# Side-chain changes in a nanobody against a DUF3791 protein

The starting design was a 125-residue nanobody set against a largely helical surface of a DUF3791 domain-containing protein from the FCB group of bacteria. All structures and binding effects described here were computed, not measured.

Target: MLDFLLWNKIARIIAQLADTLHISTDRALQIFYDSDVCRMLHDKDLGLHLMSDTYIVNDLIAELRNKQ

Starting nanobody: DVQLVESGGGLVQPGGSLRLSCAASGRTSVPVAMGWFRQAPGKAREFVVAIEADGTTDDAVSLEGRFTISRDNAKNTVYLQINSLRPEDTAVYYCASVWIRLDSSGRVVRSYDYWGQGTLVTVSS

A model of the two together, with the target as the first chain:
């Protein structure tokens, strides 16, 4: 119930990441769930879940660049 | 499209156990989440338990851990183990899932809540 909002947001974020990086949704799903952004998004005290989908996708991309 | 098919419902005695299954067909990828809701006669549908793509689970605190979800990745199937059944657990149990979808042009189609038809669990002495 309450978690449907977060799960649908996660699905949109993964889809937008895949589109932005021109990768498969399966690859984007793996990237998301392996990320620090995923951990922070699930922690309601941090408030990241209140930010826009694009903000979070940009965070993910920045994280990927910092781990090259 | 995804189809969800529940099975395993039936009549059980108080204190018993039951295992429900929800099989997803029409896709082979892992969903973002799959889970269980229930609706007792005359009441609103309520969340029971869910599992995310990474295996993380979340259950309703009011159910006191009597409801456990598991997933068989090879079969794209989730299971609901219900222990210490009480008459109050009598309800139709629904499987639900959230999946990523893209249209044929590659544009994002919004994530979708898919629901099964439900399976009835009756707890009666």
């Amino acid at each position: 119930m309450l978690d449907f909002l977060l799960w649908n947001k996660i699905a949109r974020i993964i889809a937008q990441l895949a589109d932005t990086l021109h990768i498969s949704t399966d690859r984007a799903l793996q990237i998301f769930y392996d990320s620090d952004v995923c951990r922070m998004l699930h922690d309601k005290d941090l408030g990241l879940h209140l930010m826009s989908d694009t903000y979070i996708v940009n965070d993910l991309i920045a994280e990927l660049r910092n781990k090259q | 499209d995804v189809q969800l098919v529940e099975s395993g419902g039936g009549l059980v005695q108080p204190g018993g156990s039951l295992r429900l299954s929800c099989a997803a067909s029409g896709r082979t990828s892992v969903p973002v989440a799959m889970g269980w809701f229930r609706q007792a006669p005359g009441k609103a549908r309520e969340f029971v338990v869910a599992i995310e793509a990474d295996g993380t689970t979340d259950d309703a605190v009011s159910l006191e851990g009597r409801f456990t979800i598991s997933r068989d990745n090879a079969k794209n199937t989730v299971y609901l183990q219900i222990n210490s059944l009480r008459p109050e657990d009598t309800a139709v149990y629904y499987c639900a899932s959230v999946w990523i979808r893209l249209d044929s042009s590659g544009r994002v189609v919004r994530s979708y809540d898919y629901w099964g038809q439900g399976t009835l669990v009756t707890v009666s002495s």

Numbering runs sequentially along each chain, without an antibody scheme. The nanobody's Val32, Ala33, Phe47, Ala50, Glu52 and Val98 surrounded the target's Trp7, while Phe37, Val98, Asp113 and Trp115 met the target's Phe4. Substitutions were all in the nanobody, and each variant was compared with the parent sequence, the best design so far.

1. For A33I+D58Y, predicted binding worsened. The nanobody's Ala33 had touched target Trp7, and its Asp58 had sat near the like-charged target Asp3. The variant had no reliable pose, leaving the effect of either larger side chain unclear.

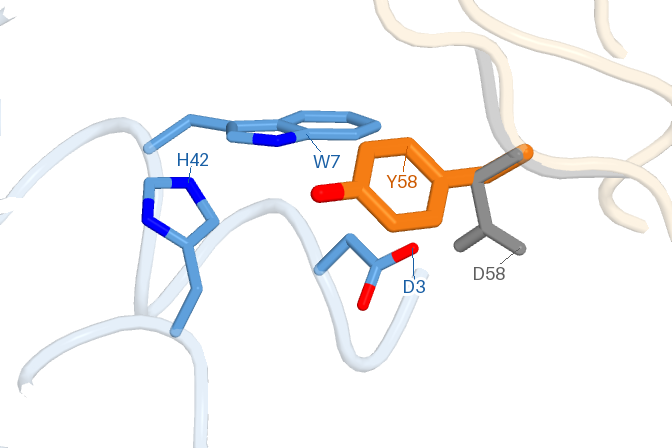
D58Y overlaid on the parent pose, with the old side chain gray, the new one orange and target Asp3, Trp7 and His42 blue. Here and below, any dashes link polar atoms that lie close in one sampled model; some don't hold up in repeat predictions, and the text doesn't count them.

2. With W99Q+I100D+S111R, expected affinity fell sharply. In CDR3, Trp99 had only grazed the target, but Ile100 had covered target Ala11, Ile14 and Ala15, and Ser111 had hydrogen-bonded to target Asn8. No dependable pose emerged. Putting a charge on that nonpolar patch may have been costly.

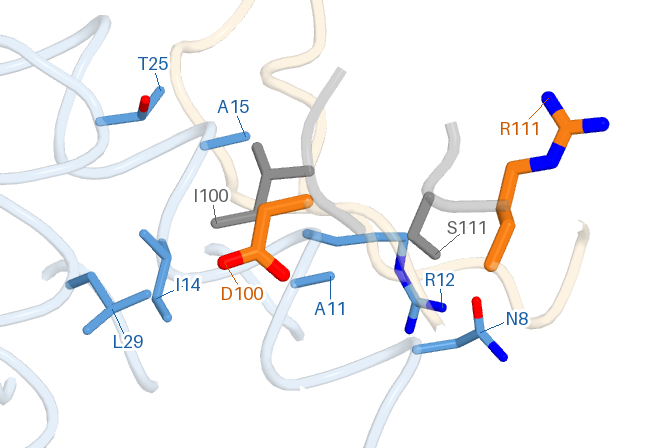
I100D and S111R overlaid on the parent pose near target Asn8, Ala11, Arg12 and Ile14.

3. Modelled affinity following D54E+V108F turned out lower. The nanobody's Asp54 had rested on target Tyr33, and its Val108 on target Ala15. Both replacements were larger and might have crowded those contacts, though their placement was uncertain.

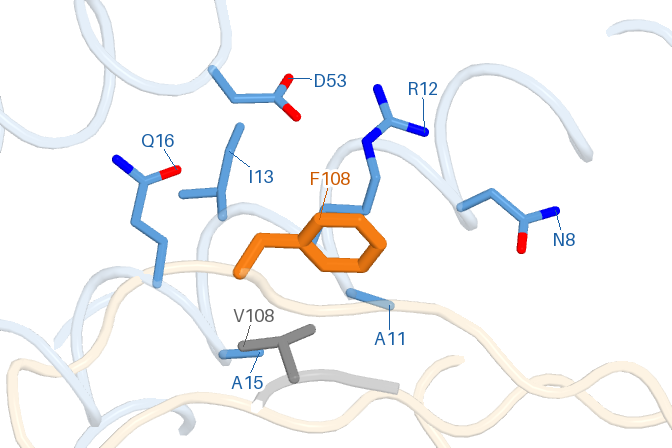
V108F overlaid on the parent pose near target Arg12, Ala15 and Gln16.

4. The pair D54V+S111L made predicted binding much worse, with no settled pose. Valine changed the side chain facing target Tyr33, and leucine could not keep serine's side-chain hydrogen bond to target Asn8. Either could have mattered.

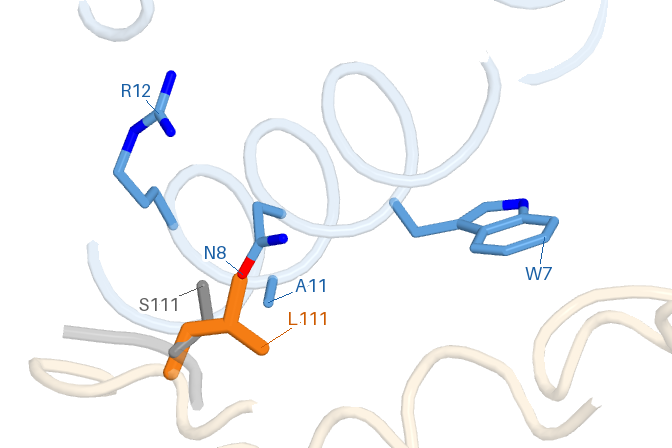
S111L overlaid on the parent pose near target Asn8, Ala11 and Arg12.

5. With V32I+A50F+I100F, affinity was expected to decrease. The nanobody's Val32 had touched target Trp7, Ile10 and Ala11, with Ala50 also against that tryptophan and Ile100 further along the helix. Enlarging all three perhaps overfilled the interface, which could no longer be modelled with confidence.

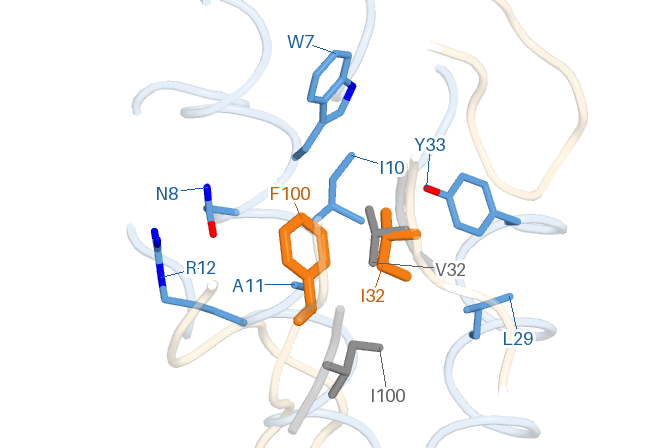
I100F and V32I overlaid on the parent pose near target Trp7, Ile10 and Ala11.

6. Computed affinity after V32A+A53Q was far lower. Alanine offered less surface to target Trp7, Ile10 and Ala11, while glutamine put a long polar group where CDR2 had met target Leu29 and Tyr33. Both plausibly hurt packing, but there was no trustworthy pose to check.

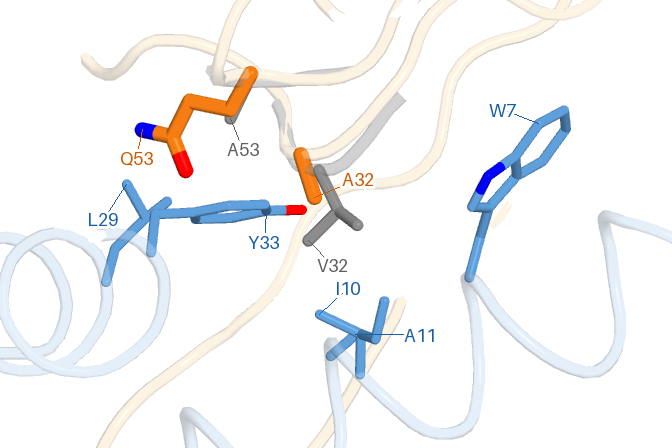
V32A and A53Q overlaid on the parent pose near target Trp7, Ile10, Leu29 and Tyr33.

7. For A50I+I100F, predicted binding worsened greatly and the pose was unresolved. As in variant 5, bulk was added against both target Trp7 and the patch around target Ile14. At least one of these sites probably lacked room.

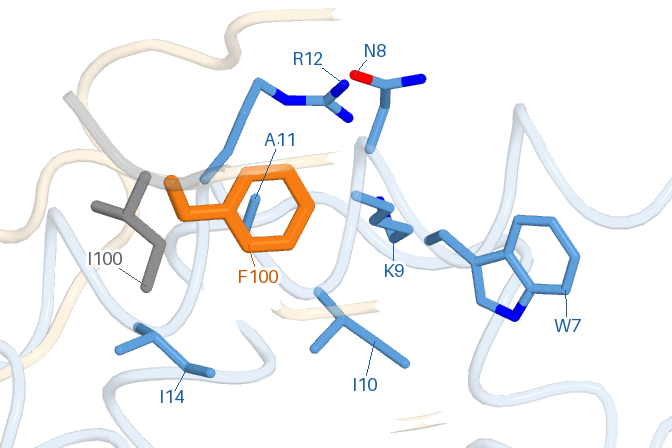
I100F overlaid on the parent pose near target Ala11, Arg12 and Ile14.

8. With D58R+W99I, expected affinity dropped. Arginine could in principle attract target Asp3, and the nanobody's Trp99 had merely brushed target Ala11. The old contacts did not explain the loss, and new ones could not be assigned reliably.

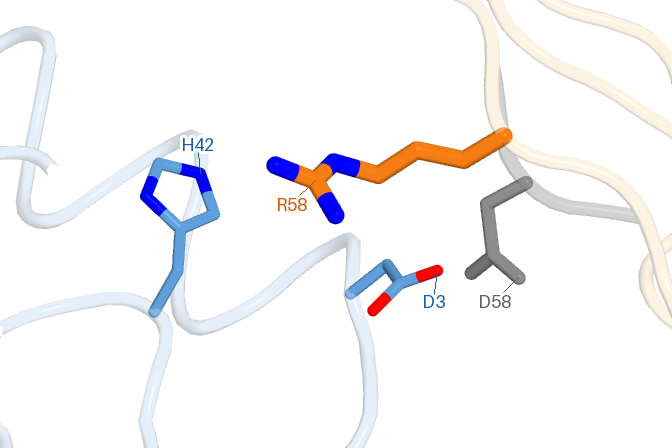
D58R with target Asp3 and His42.

9. Modelled affinity following A50I+E52K came out far lower, without a credible pose. The nanobody's Glu52 had hydrogen-bonded to target Trp7, Tyr33 and His42. Lysine cannot accept such bonds, and isoleucine may also have crowded the tryptophan.

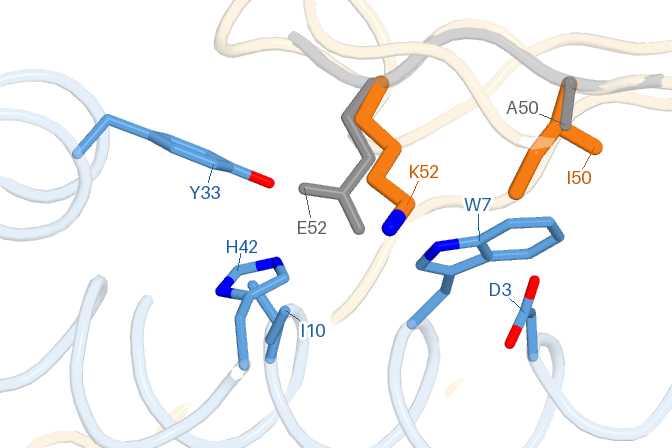
E52K and A50I overlaid on the parent pose near target Trp7, Tyr33 and His42.

10. The combination S29D+I100Y+Y112Q weakened predicted binding. The nanobody's Ser29 and Tyr112 had made only glancing contact with target Asp26 and Asn8, respectively. A ring replacing the well-packed Ile100 was a reasonable suspect, as was new charge near target Asp26, but the pose was too uncertain to tell.

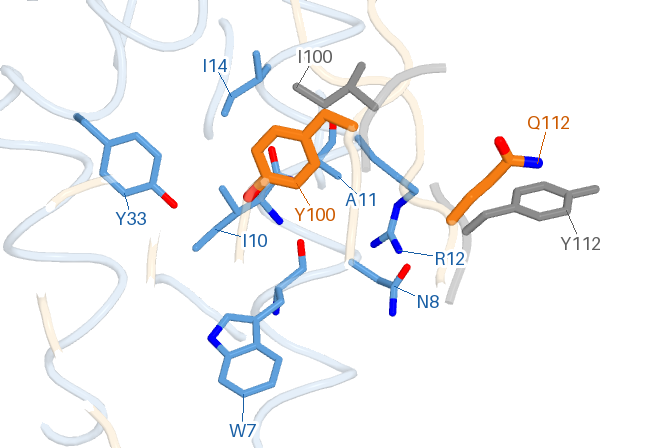
I100Y and Y112Q overlaid on the parent pose near target Asn8, Ala11 and Ile14.

11. With E52Q+A96L, affinity was expected to decline, and no firm pose was found. Glutamine kept glutamate's shape but lost its charge, possibly weakening the bonds to target Trp7, Tyr33 and His42. Leucine added bulk where alanine had just reached target Phe4.

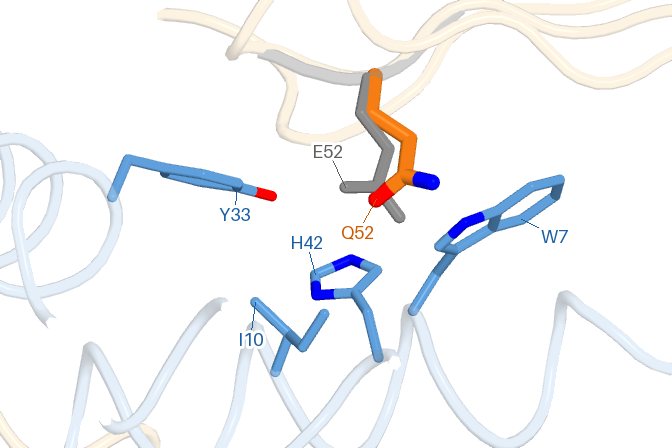
E52Q overlaid on the parent pose near target Trp7, Tyr33 and His42.

12. Computed affinity after M34T+D58Y was far higher, and this variant became the parent sequence. In CDR2, Tyr58 lay against target Trp7, replacing an acid close to target Asp3. Less repulsion and more aromatic packing could explain the gain. However, D58Y had also appeared in variant 1, so M34T may have contributed, although neither residue at that CDR1 position kept contact with the target.

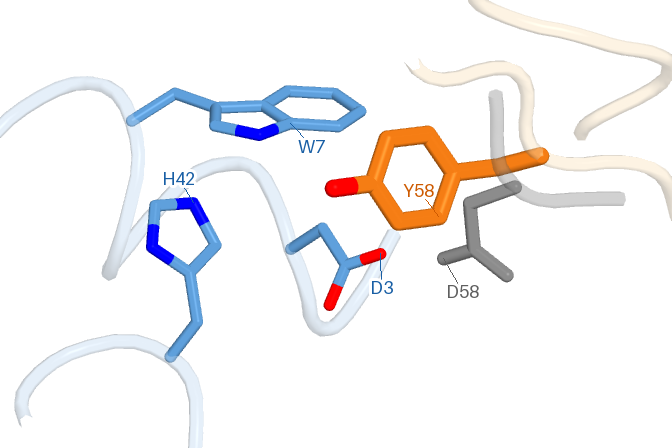
D58Y with target Asp3, Trp7 and His42.

13. For A33I+I100L, predicted binding worsened markedly. The nanobody's Ala33 had touched target Trp7, and in this parent its Ile100 reached target Thr25 as well as Ala11, Ile14 and Ala15. Leucine's different branching may have fitted poorly, but without a reliable pose the two changes could not be separated.

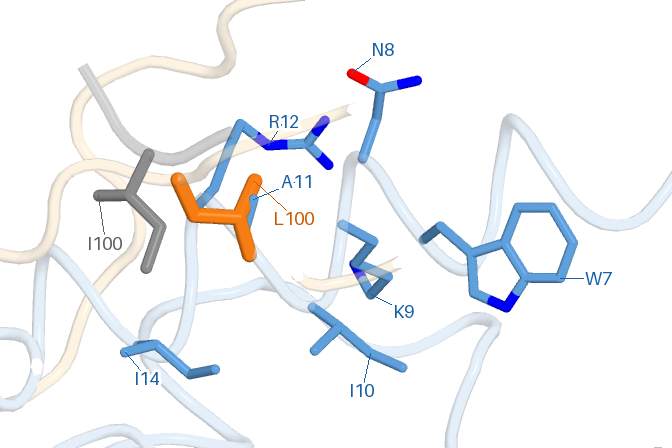
I100L overlaid on the parent pose near target Ala11, Arg12 and Ile14.

14. With V32S+A33M, expected affinity fell steeply and the binding mode was unclear. In CDR1, serine removed nonpolar surface facing target Trp7, Ile10 and Ala11, while methionine put a long chain beside the tryptophan. Together with variant 6, this suggested that shrinking Val32 was unhelpful.

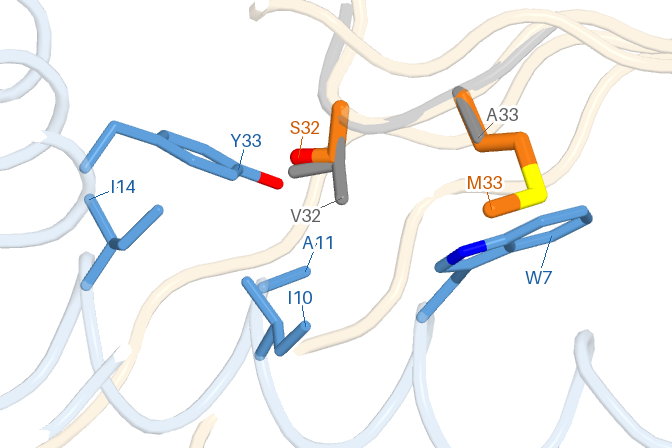
V32S and A33M overlaid on the parent pose near target Trp7, Ile10 and Ala11.

15. Modelled affinity following Y58K+L102V turned out lower. The nanobody's Lys58 formed a salt bridge with target Asp3, but sat near the like-charged target Lys44 and gave up tyrosine's contact with target Trp7. Its Val32 also left that tryptophan, and Val102 scarcely reached target Thr25, where leucine had packed. The salt bridge apparently did not offset these costs.

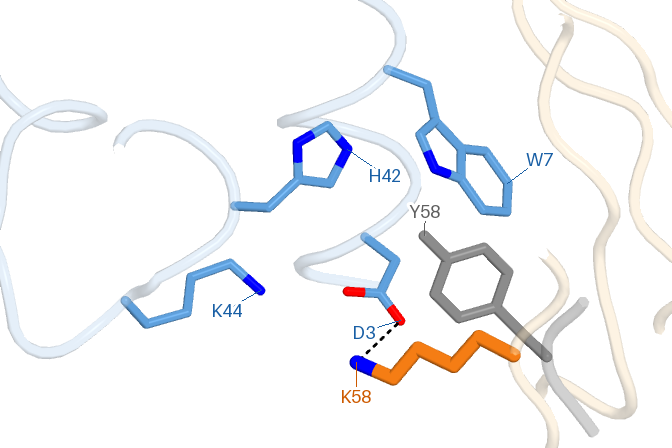
Y58K with target Asp3, Trp7, His42 and Lys44.

16. The combination A33I+W99N+S111T improved predicted binding and became the parent sequence. The nanobody's Ile33 reached target Ile10 as well as Trp7, while Asn99 made no lasting contact. Its Thr111 traded serine's hydrogen bonds to target Asn8 for packing on target Ala11 and Arg12. Framework Phe37 and Phe47 gained contact with target Trp7, and Val98 with target Ala11. Meanwhile, the nanobody's Val32 lost target Trp7 and Ile10, and its Glu52 lost the bond to that tryptophan. Since A33I had featured in two losing variants, the benefit probably depended on this wider repacking.

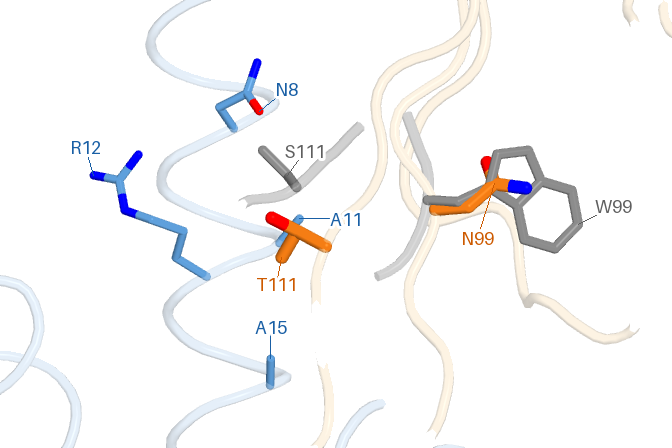
S111T and W99N with target Asn8, Ala11, Arg12 and Ala15.

17. With T28N+R101F, affinity was expected to increase, and both substitutions were kept. Neither position held steady contact with the target before or after. Elsewhere, the nanobody's Asp113 gained packing and a hydrogen bond with target Asn8. An indirect effect on loop shape was possible, but the contacts did not establish the cause.

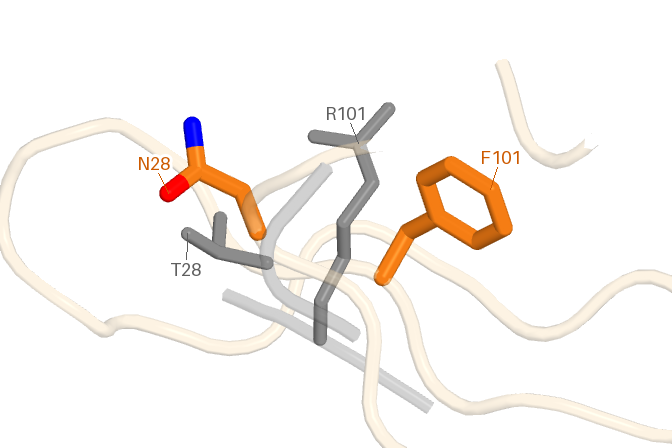
T28N and R101F, with no target residue close enough to draw.

The best design overall was variant 17, carrying T28N+A33I+M34T+D58Y+W99N+R101F+S111T. It had a confidently modelled interface and was predicted to bind far better than the start.

Final nanobody: DVQLVESGGGLVQPGGSLRLSCAASGRNSVPVITGWFRQAPGKAREFVVAIEADGTTYDAVSLEGRFTISRDNAKNTVYLQINSLRPEDTAVYYCASVNIFLDSSGRVVRTYDYWGQGTLVTVSS

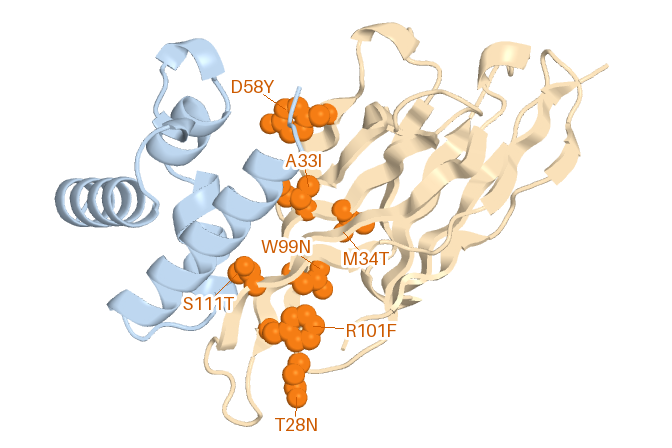
The final complex, with the target pale blue, the nanobody pale orange and the changed side chains as orange spheres.

For this target, the predictions favored nonpolar cover for its Phe4 and Trp7. The nanobody's Ile33, Phe37, Phe47, Ala50 and Val98 enclosed the tryptophan, while its Phe37, Ala96, Val98, Asp113 and Trp115 met the phenylalanine. Further along, compact branched side chains suited the helix: Val32 on target Ala11, Ile100 on target Ile14 and Ala15, Val108 on target Ala15, and Thr111 on target Ala11 and Arg12.

They also favored two acidic hydrogen-bond partners, Glu52 for target Tyr33 and His42, and Asp113 for target Asn8. At nanobody position 58, the best designs had tyrosine, which ended up against target Leu2 and His42.

In the predictions, the changes to avoid were charge at nanobody position 58, shrinking Val32, enlarging Ala50, and replacing Glu52 or Ile100. Every variant combined substitutions, so these preferences remain inferences about individual positions.